Biochemist: The target is an ArnR1-like winged helix-turn-helix domain-containing protein from Candidatus Marsarchaeota. Its sequence is: MEGKLKVTKERYRSRVSIIVDVLKAVESEDNEDQRLTHIMSKANLPYNRFSSILSDLVSKGLIAEKGSGEKKSYALTPKGKKYVQEYEKFKKLSEAFGLNI

Our starting nanobody, numbered sequentially, is: QVQLQESGGGLVQAGGSLRLSCAASERTDSFYAMGWFRQGPGKEREFAAAINLKSGRTYYADSVKGRFTISRDNDKNTVYLQMNSLKPDDTAVYYCAATRWTTQSSEVFAGFVEYWGQGTQVTVSS

Co-folded model of the target and the binder:
């Protein structure tokens, strides 16, 4: 039996969810040569939007960077890790009340 | 290989002054930040002071603010900690620290130290 997989319009992500997706993508990186492209793909963002968010998170101290040009590395700061942790706690609480976030 | 060499530690009476130096084996402008941590007897290592080597901005723990001053000498690849009005509670091993990661607060610096010195003992007698 062949089921029909429909491609539906993607749901609009909240800004908080997008930030957490970027933070999680940074946290999972393990190859510097592919790091930016891999992080972009995991965060599901076009380059210009991704670059703006990444720069903002670095300036706000949630992400640290090292290096220059295309050889930059990225890592979560303690502040960035805490942000993800608190978001996950809130998400679990929301799900316990039957709310999706 | 990056090496950090502290000097200037010693015994000093309360109220006195001491200047620590940290010489880096590379140009200091290759780092984003350098600074000092200290570990007193029976205590955990704690942040004391840092300098952003790109902007010159300085950061201090509340316990040393107004008494300690961090500075740099680009020509000597050296960072200094001038410690004035020393108290017995300032007794500790002082460690030089450095990183190439962007660090925009003392909390971030503490989590991203890449290079440590061996430490220099400072003892403040009453």
């Amino acid at each position: 039996m062949e089921g029909k997989l429909k491609v539906t319009k993607e749901r609009y992500r909240s800004r908080v969810s997008i930030i957490v997706d970027v933070l999680k993508a940074v946290e999972s990186e393990d190859n510097e040569d592919q790091r930016l492209t891999h992080i972009m793909s995991k965060a599901n963002l076009p380059y210009n939007r991704f670059s703006s968010i990444l720069s903002d998170l670095v300036s706000k101290g949630l992400i640290a960077e090292k290096g220059s040009g295309e050889k930059k590395s990225y890592a979560l700061t303690p502040k960035g890790k805490k942000y993800v942790q608190e978001y996950e706690k809130f998400k679990k609480l929301s799900e316990a009340f039957g709310l999706n976030i | 290989q990056v090496q950090l060499q502290e000097s200037g530690g010693g015994l000093v009476q309360a109220g006195g002054s001491l200047r620590l130096s940290c010489a880096a084996s590379e140009r200091t402008d290759s780092f984003y930040a350098m600074g000092w941590f200290r570990q007193g007897p029976g205590k955990e290592r704690e942040f004391a002071a840092a300098i952003n080597l790109k902007s010159g901005r300085t950061y201090y723990a509340d316990s040393v603010k107004g008494r300690f001053t961090i500075s740099r000498d680009n020509d000597k690849n050296t960072v200094y900690l001038q410690m004035n009005s020393l108290k017995p509670d300032d007794t500790a091993v002082y460690y030089c620290a450095a990183t190439r990661w962007t660090t925009q607060s003392s909390e971030v610096f503490a989590g991203f130290v890449e290079y440590w010195g061996q430490g220099t003992q400072v003892t403040v007698s009453s």

Where is the site?

Structural biologist: Mainly on the target strands spanning I63 to K66 and S73 to L76, with neighbouring T77 and P78. The binder reaches it through CDR3, where all the swaps lie. Every structure and effect here is predicted, with no binding measurements involved.

Biochemist: Binder A110 has no steady contact. Would an A110->T variant lose grip on the target?

Structural biologist: Yes, its predicted grip loosens. T110 only grazes target T77 and P78. Binder T103 gains target A64, but V108 loses T77, suggesting the branched side chain shifts the loop.

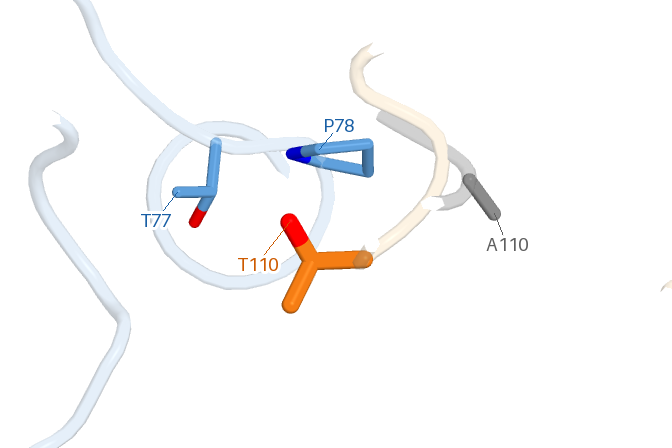
A110->T near target T77 and P78, with the old binder overlaid on the new pose (old side chain gray, new orange, target blue). Here and below, any dashes link polar atoms that lie close in one sampled model; the discussion ignores those that don't recur across predictions.

Biochemist: T102 lies against target E65, hydrogen-bonding to its backbone, while G111 has no stable partner. How would you rate T102->K with G111->A for affinity?

Structural biologist: Positive, in the prediction, making this the current lead. K102 keeps the backbone-to-backbone bond and adds a salt bridge to E65, while A111's methyl meets target P78. Either could explain the gain.

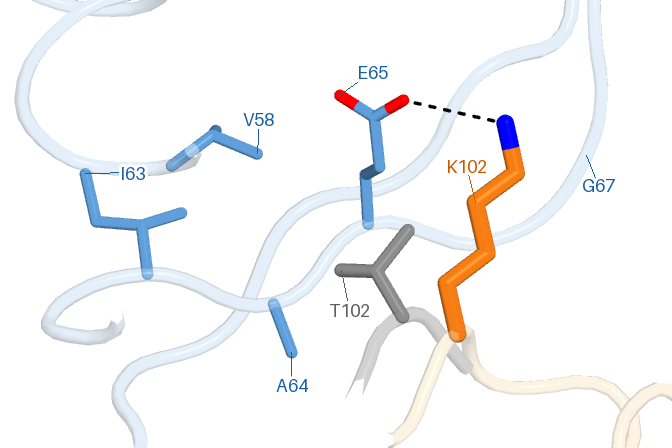
T102->K beside target A64, E65 and G67.

Biochemist: R100 touches target K66, K102 pairs with E65, and E107 rests on P78. Is a variant with R100->E, K102->R and E107->D going to bind worse?

Structural biologist: No, it is predicted to bind better and becomes the current lead. E100 still touches K66, R102 keeps the E65 contacts, and D107 only brushes P78. Putting an acid beside that lysine may relieve repulsion, though no swap is isolated.

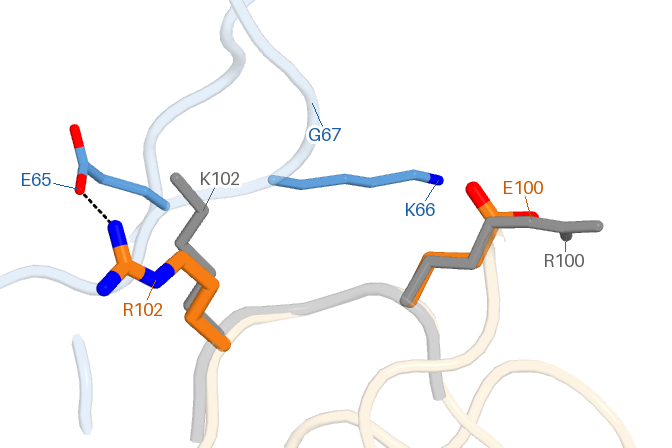
K102->R and R100->E with target E65, K66 and G67.

Biochemist: E100 touches target K66, E114 forms a salt bridge with it, and V108 sits on T77. Is binding preserved, improved or reduced following E100->N, V108->I and E114->N?

Structural biologist: Greatly reduced, as modelled. I108 still meets T77, but N100 hardly reaches K66 and N114 loses it. Neutralising both acids around that lysine is a plausible cause.

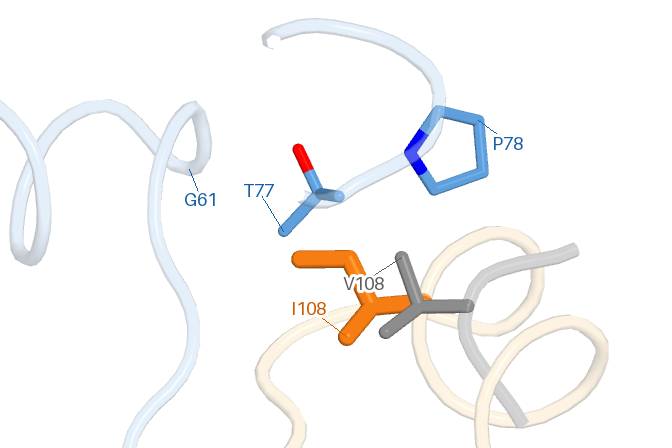
V108->I near target G61, T77 and P78.

Biochemist: Beside V108 on target T77, F112 covers A64, A75, L76 and T77. Are V108->N and F112->V likely to reinforce the interaction?

Structural biologist: No, they likely undermine it badly, and no reliable binding arrangement emerges. Valine may be too small to replace the ring, although N108 could contribute.

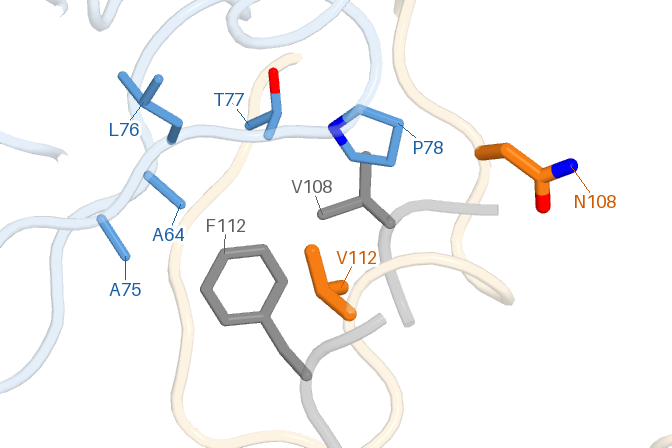
F112->V and V108->N with target A64, A75, L76 and T77.

Biochemist: W101 spreads across target A64 to K66 and S73 to A75, next to F112's patch. Would W101->S with F112->G loosen the grip?

Structural biologist: Yes, the predicted grip is far weaker, and the binder's placement becomes uncertain. Losing both rings presumably removes much of the buried nonpolar surface.

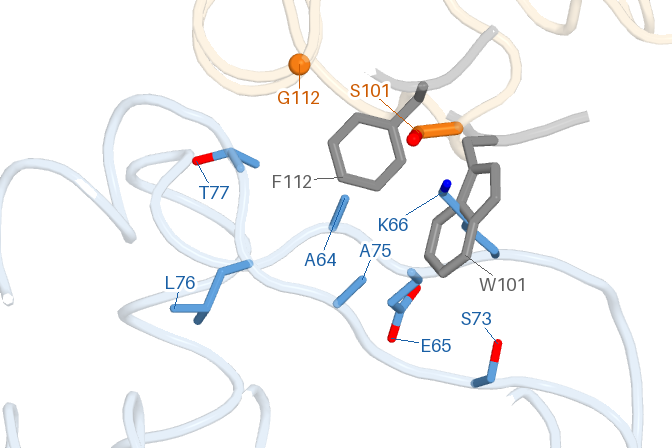
W101->S and F112->G with target A64, K66, A75 and T77.

Biochemist: R102 pairs with target E65, and F112 lies over A64 and A75 to T77. How do R102->L and F112->Q rate?

Structural biologist: Strongly negative for predicted affinity, with no trustworthy complex to inspect. Leucine cannot form a salt bridge and glutamine puts a polar group where a ring fitted, so both are suspects.

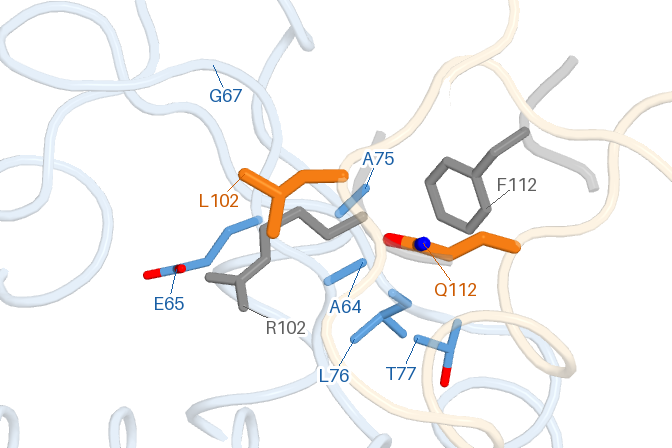
R102->L and F112->Q with target E65, A75 and L76.

Biochemist: E100 contacts target K66, W101 both strands, and A111 P78. Will a variant with E100->M, W101->F and A111->R bind worse?

Structural biologist: Yes, far worse by prediction, and it finds no convincing position. The lost charge, the smaller ring or crowding by arginine could each be responsible.

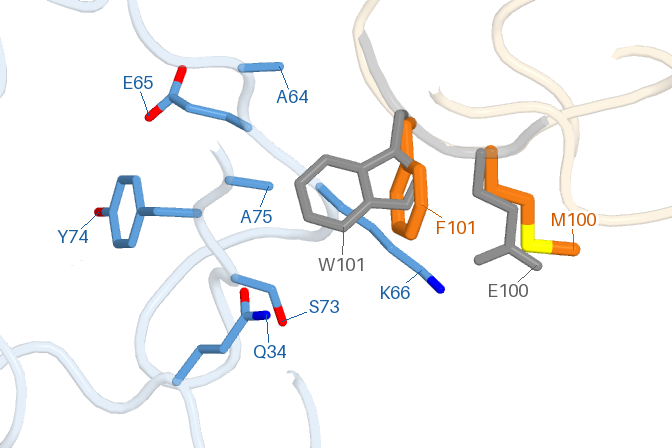
W101->F and E100->M, overlaid on the earlier design's pose, with target K66, S73 and A75.

Biochemist: With E100 by target K66, W101 on the strands and D107 skimming P78, what happens to binding following E100->R, W101->F and D107->E?

Structural biologist: It is predicted to fall sharply, leaving the docking unresolved. R100 and E107 were tolerated in earlier leads, so suspicion falls on phenylalanine, which covers less surface than tryptophan.

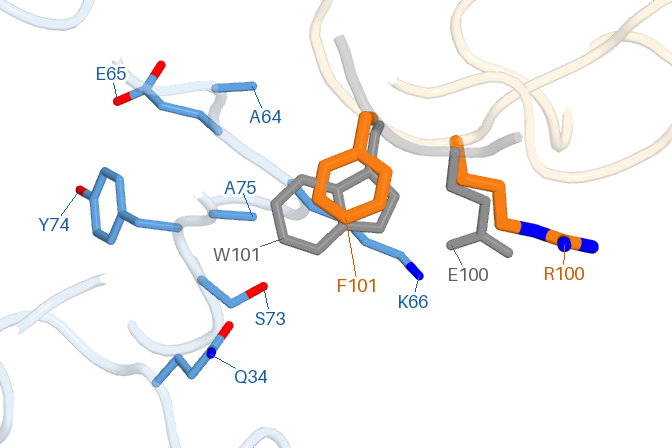
W101->F and E100->R with target K66, S73 and A75.

Biochemist: V108 rests against target T77. Is V108->D alone likely to reinforce the interaction?

Structural biologist: Yes, it is likely reinforced, and this becomes the current lead. D108 keeps the T77 contact, and binder Q104 regains a hydrogen bond to the target's V58 backbone that the starting design had. A small polar residue may settle the loop better, but no new salt bridge explains the gain.

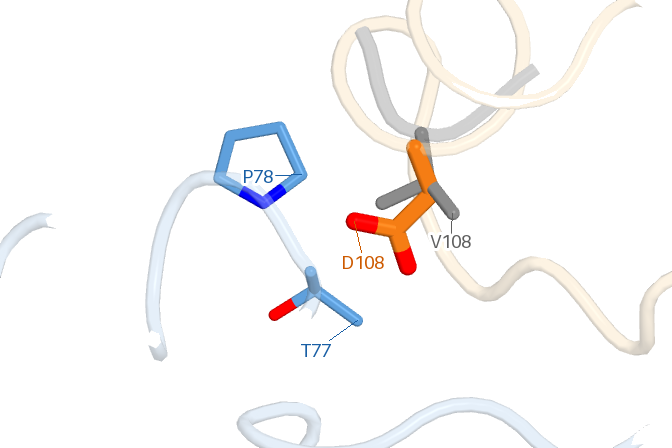
V108->D beside target T77 and P78.

Biochemist: F112 still covers target A64 and A75 to T77. Would F112->R lose grip?

Structural biologist: Yes, the modelled grip loosens greatly. R112 hydrogen-bonds to L76's backbone but gives up the ring's packing and brings positive charge close to target K81. The bond apparently cannot repay those costs.

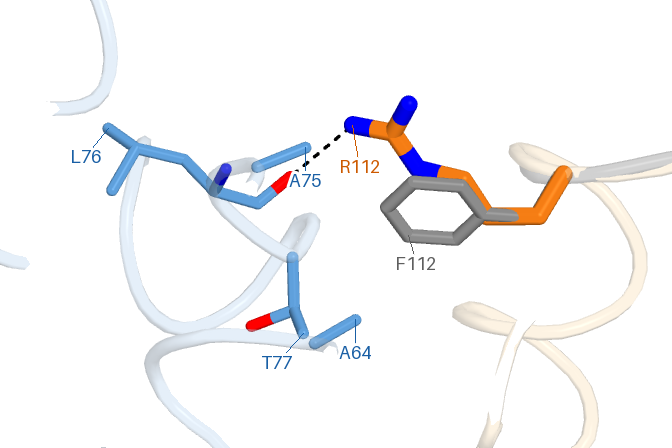
F112->R with target A64, A75, L76 and T77.

Biochemist: How would you rate F112->W, on that same patch?

Structural biologist: Strongly negative, in the prediction, with no dependable placement. Being aromatic seems insufficient, and the larger ring probably does not fit.

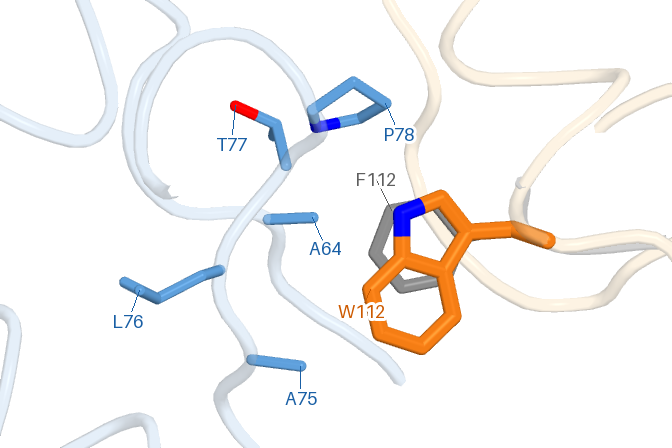
F112->W with target A64, A75, L76 and T77.

Biochemist: R102 pairs with target E65 and now also bonds to G67's backbone, near K72. Q104 bonds to V58's backbone. Is R102->E with Q104->L going to bind worse?

Structural biologist: Yes, it is expected to. E102 keeps the backbone bond to E65 but faces its like charge and loses G67. L104 cannot make glutamine's hydrogen bond and merely skims target V58, S59 and G61. Both changes may hurt.

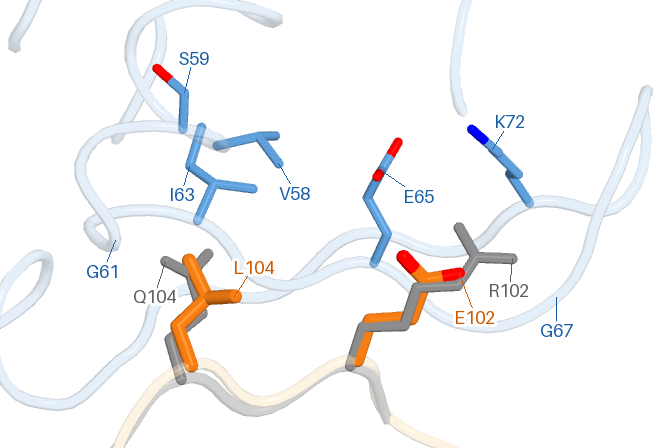
R102->E and Q104->L with target V58, S59, E65 and G67.

Biochemist: W101 spans the target strands and D108 touches T77. Is binding preserved following W101->D and D108->Y?

Structural biologist: No, predicted binding is greatly reduced, and the model cannot place the binder reliably. Aspartate probably cannot replace tryptophan's broad face, and tyrosine may crowd the loop.

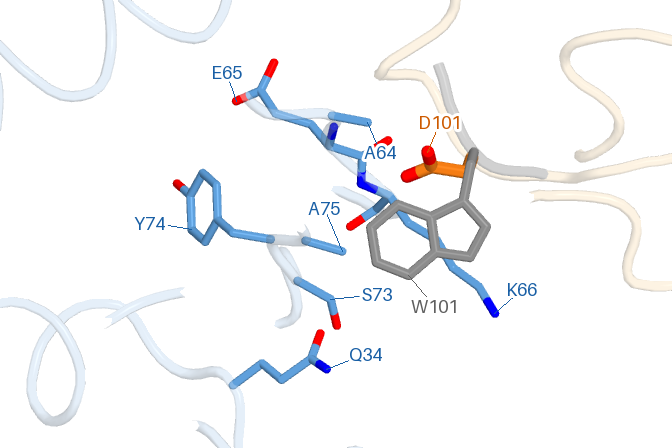
W101->D, overlaid on the earlier design's pose, with target A64, K66 and A75.

Biochemist: E114 forms a salt bridge with target K66. Is E114->P likely to reinforce the interaction?

Structural biologist: No, it likely weakens it severely. P114 holds no lasting contact. As with asparagine here, the salt bridge vanishes, suggesting the charge matters, though proline may also distort the backbone.

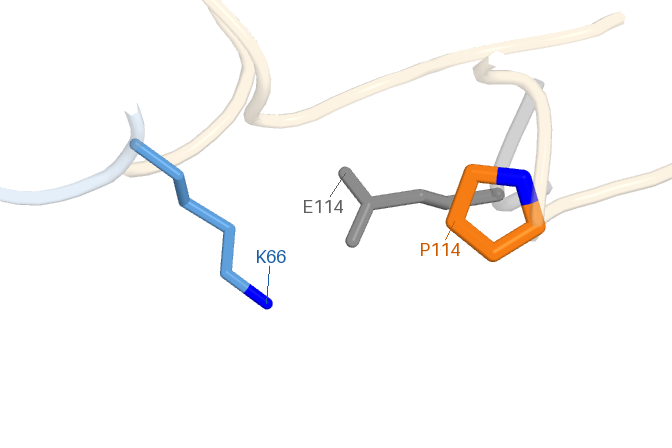
E114->P beside target K66.

Biochemist: R102 holds target E65 and G67, while D107 just brushes P78. Would R102->E with D107->W lose grip?

Structural biologist: Yes, the computed grip loosens. W107 settles against P78, but E102 again confronts E65's negative charge. Both variants carrying E102 decline, which points to that repulsion without isolating it.

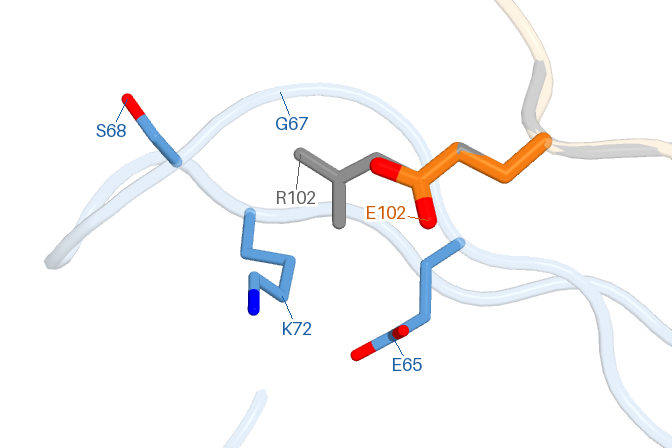
R102->E with target E65, G67 and K72.

Biochemist: D108 lies against target T77. How does D108->F rate?

Structural biologist: Strongly negative for predicted affinity. F108 reaches target A64 as well as T77, but binder Q104 loses its bond to V58. The bulky ring probably displaces the loop.

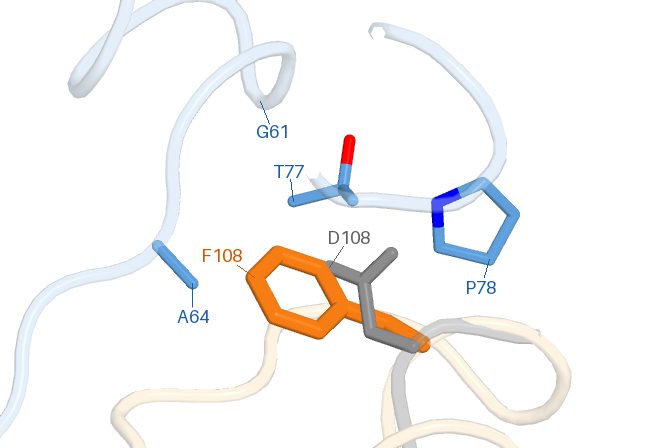
D108->F with target G61, A64 and T77.

Biochemist: Which design comes out best overall?

Structural biologist: The current lead, carrying R100->E, T102->R, E107->D, V108->D and G111->A. It is predicted to bind far better than the start, with a confidently modelled interface. Its sequence is: QVQLQESGGGLVQAGGSLRLSCAASERTDSFYAMGWFRQGPGKEREFAAAINLKSGRTYYADSVKGRFTISRDNDKNTVYLQMNSLKPDDTAVYYCAATEWRTQSSDDFAAFVEYWGQGTQVTVSS

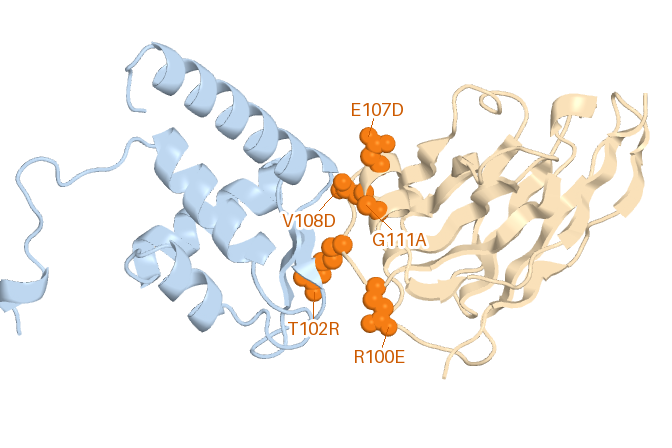
The final complex, with the target pale blue, the binder pale orange and side chains that differ from the start as orange spheres.

Biochemist: What does this target want from a binder?

Structural biologist: The predictions favor two well-fitted rings: tryptophan at binder 101 across the strands, and phenylalanine at 112 over target A64 and A75 to T77. Around them they favor complementary charges, with arginine or lysine at 102 for target E65, and glutamate at 114, and perhaps 100, for K66. At the edge, they prefer aspartate at 108 beside T77, and seemingly glutamine at 104 for V58's backbone and alanine at 111 against P78. The evidence for 100, 101, 102, 104 and 111 comes only from combined swaps.

They argue against shrinking either ring, putting tryptophan or arginine at 112, placing an acid opposite E65, losing the salt bridge to K66, or adding threonine at 110 or a ring at 108.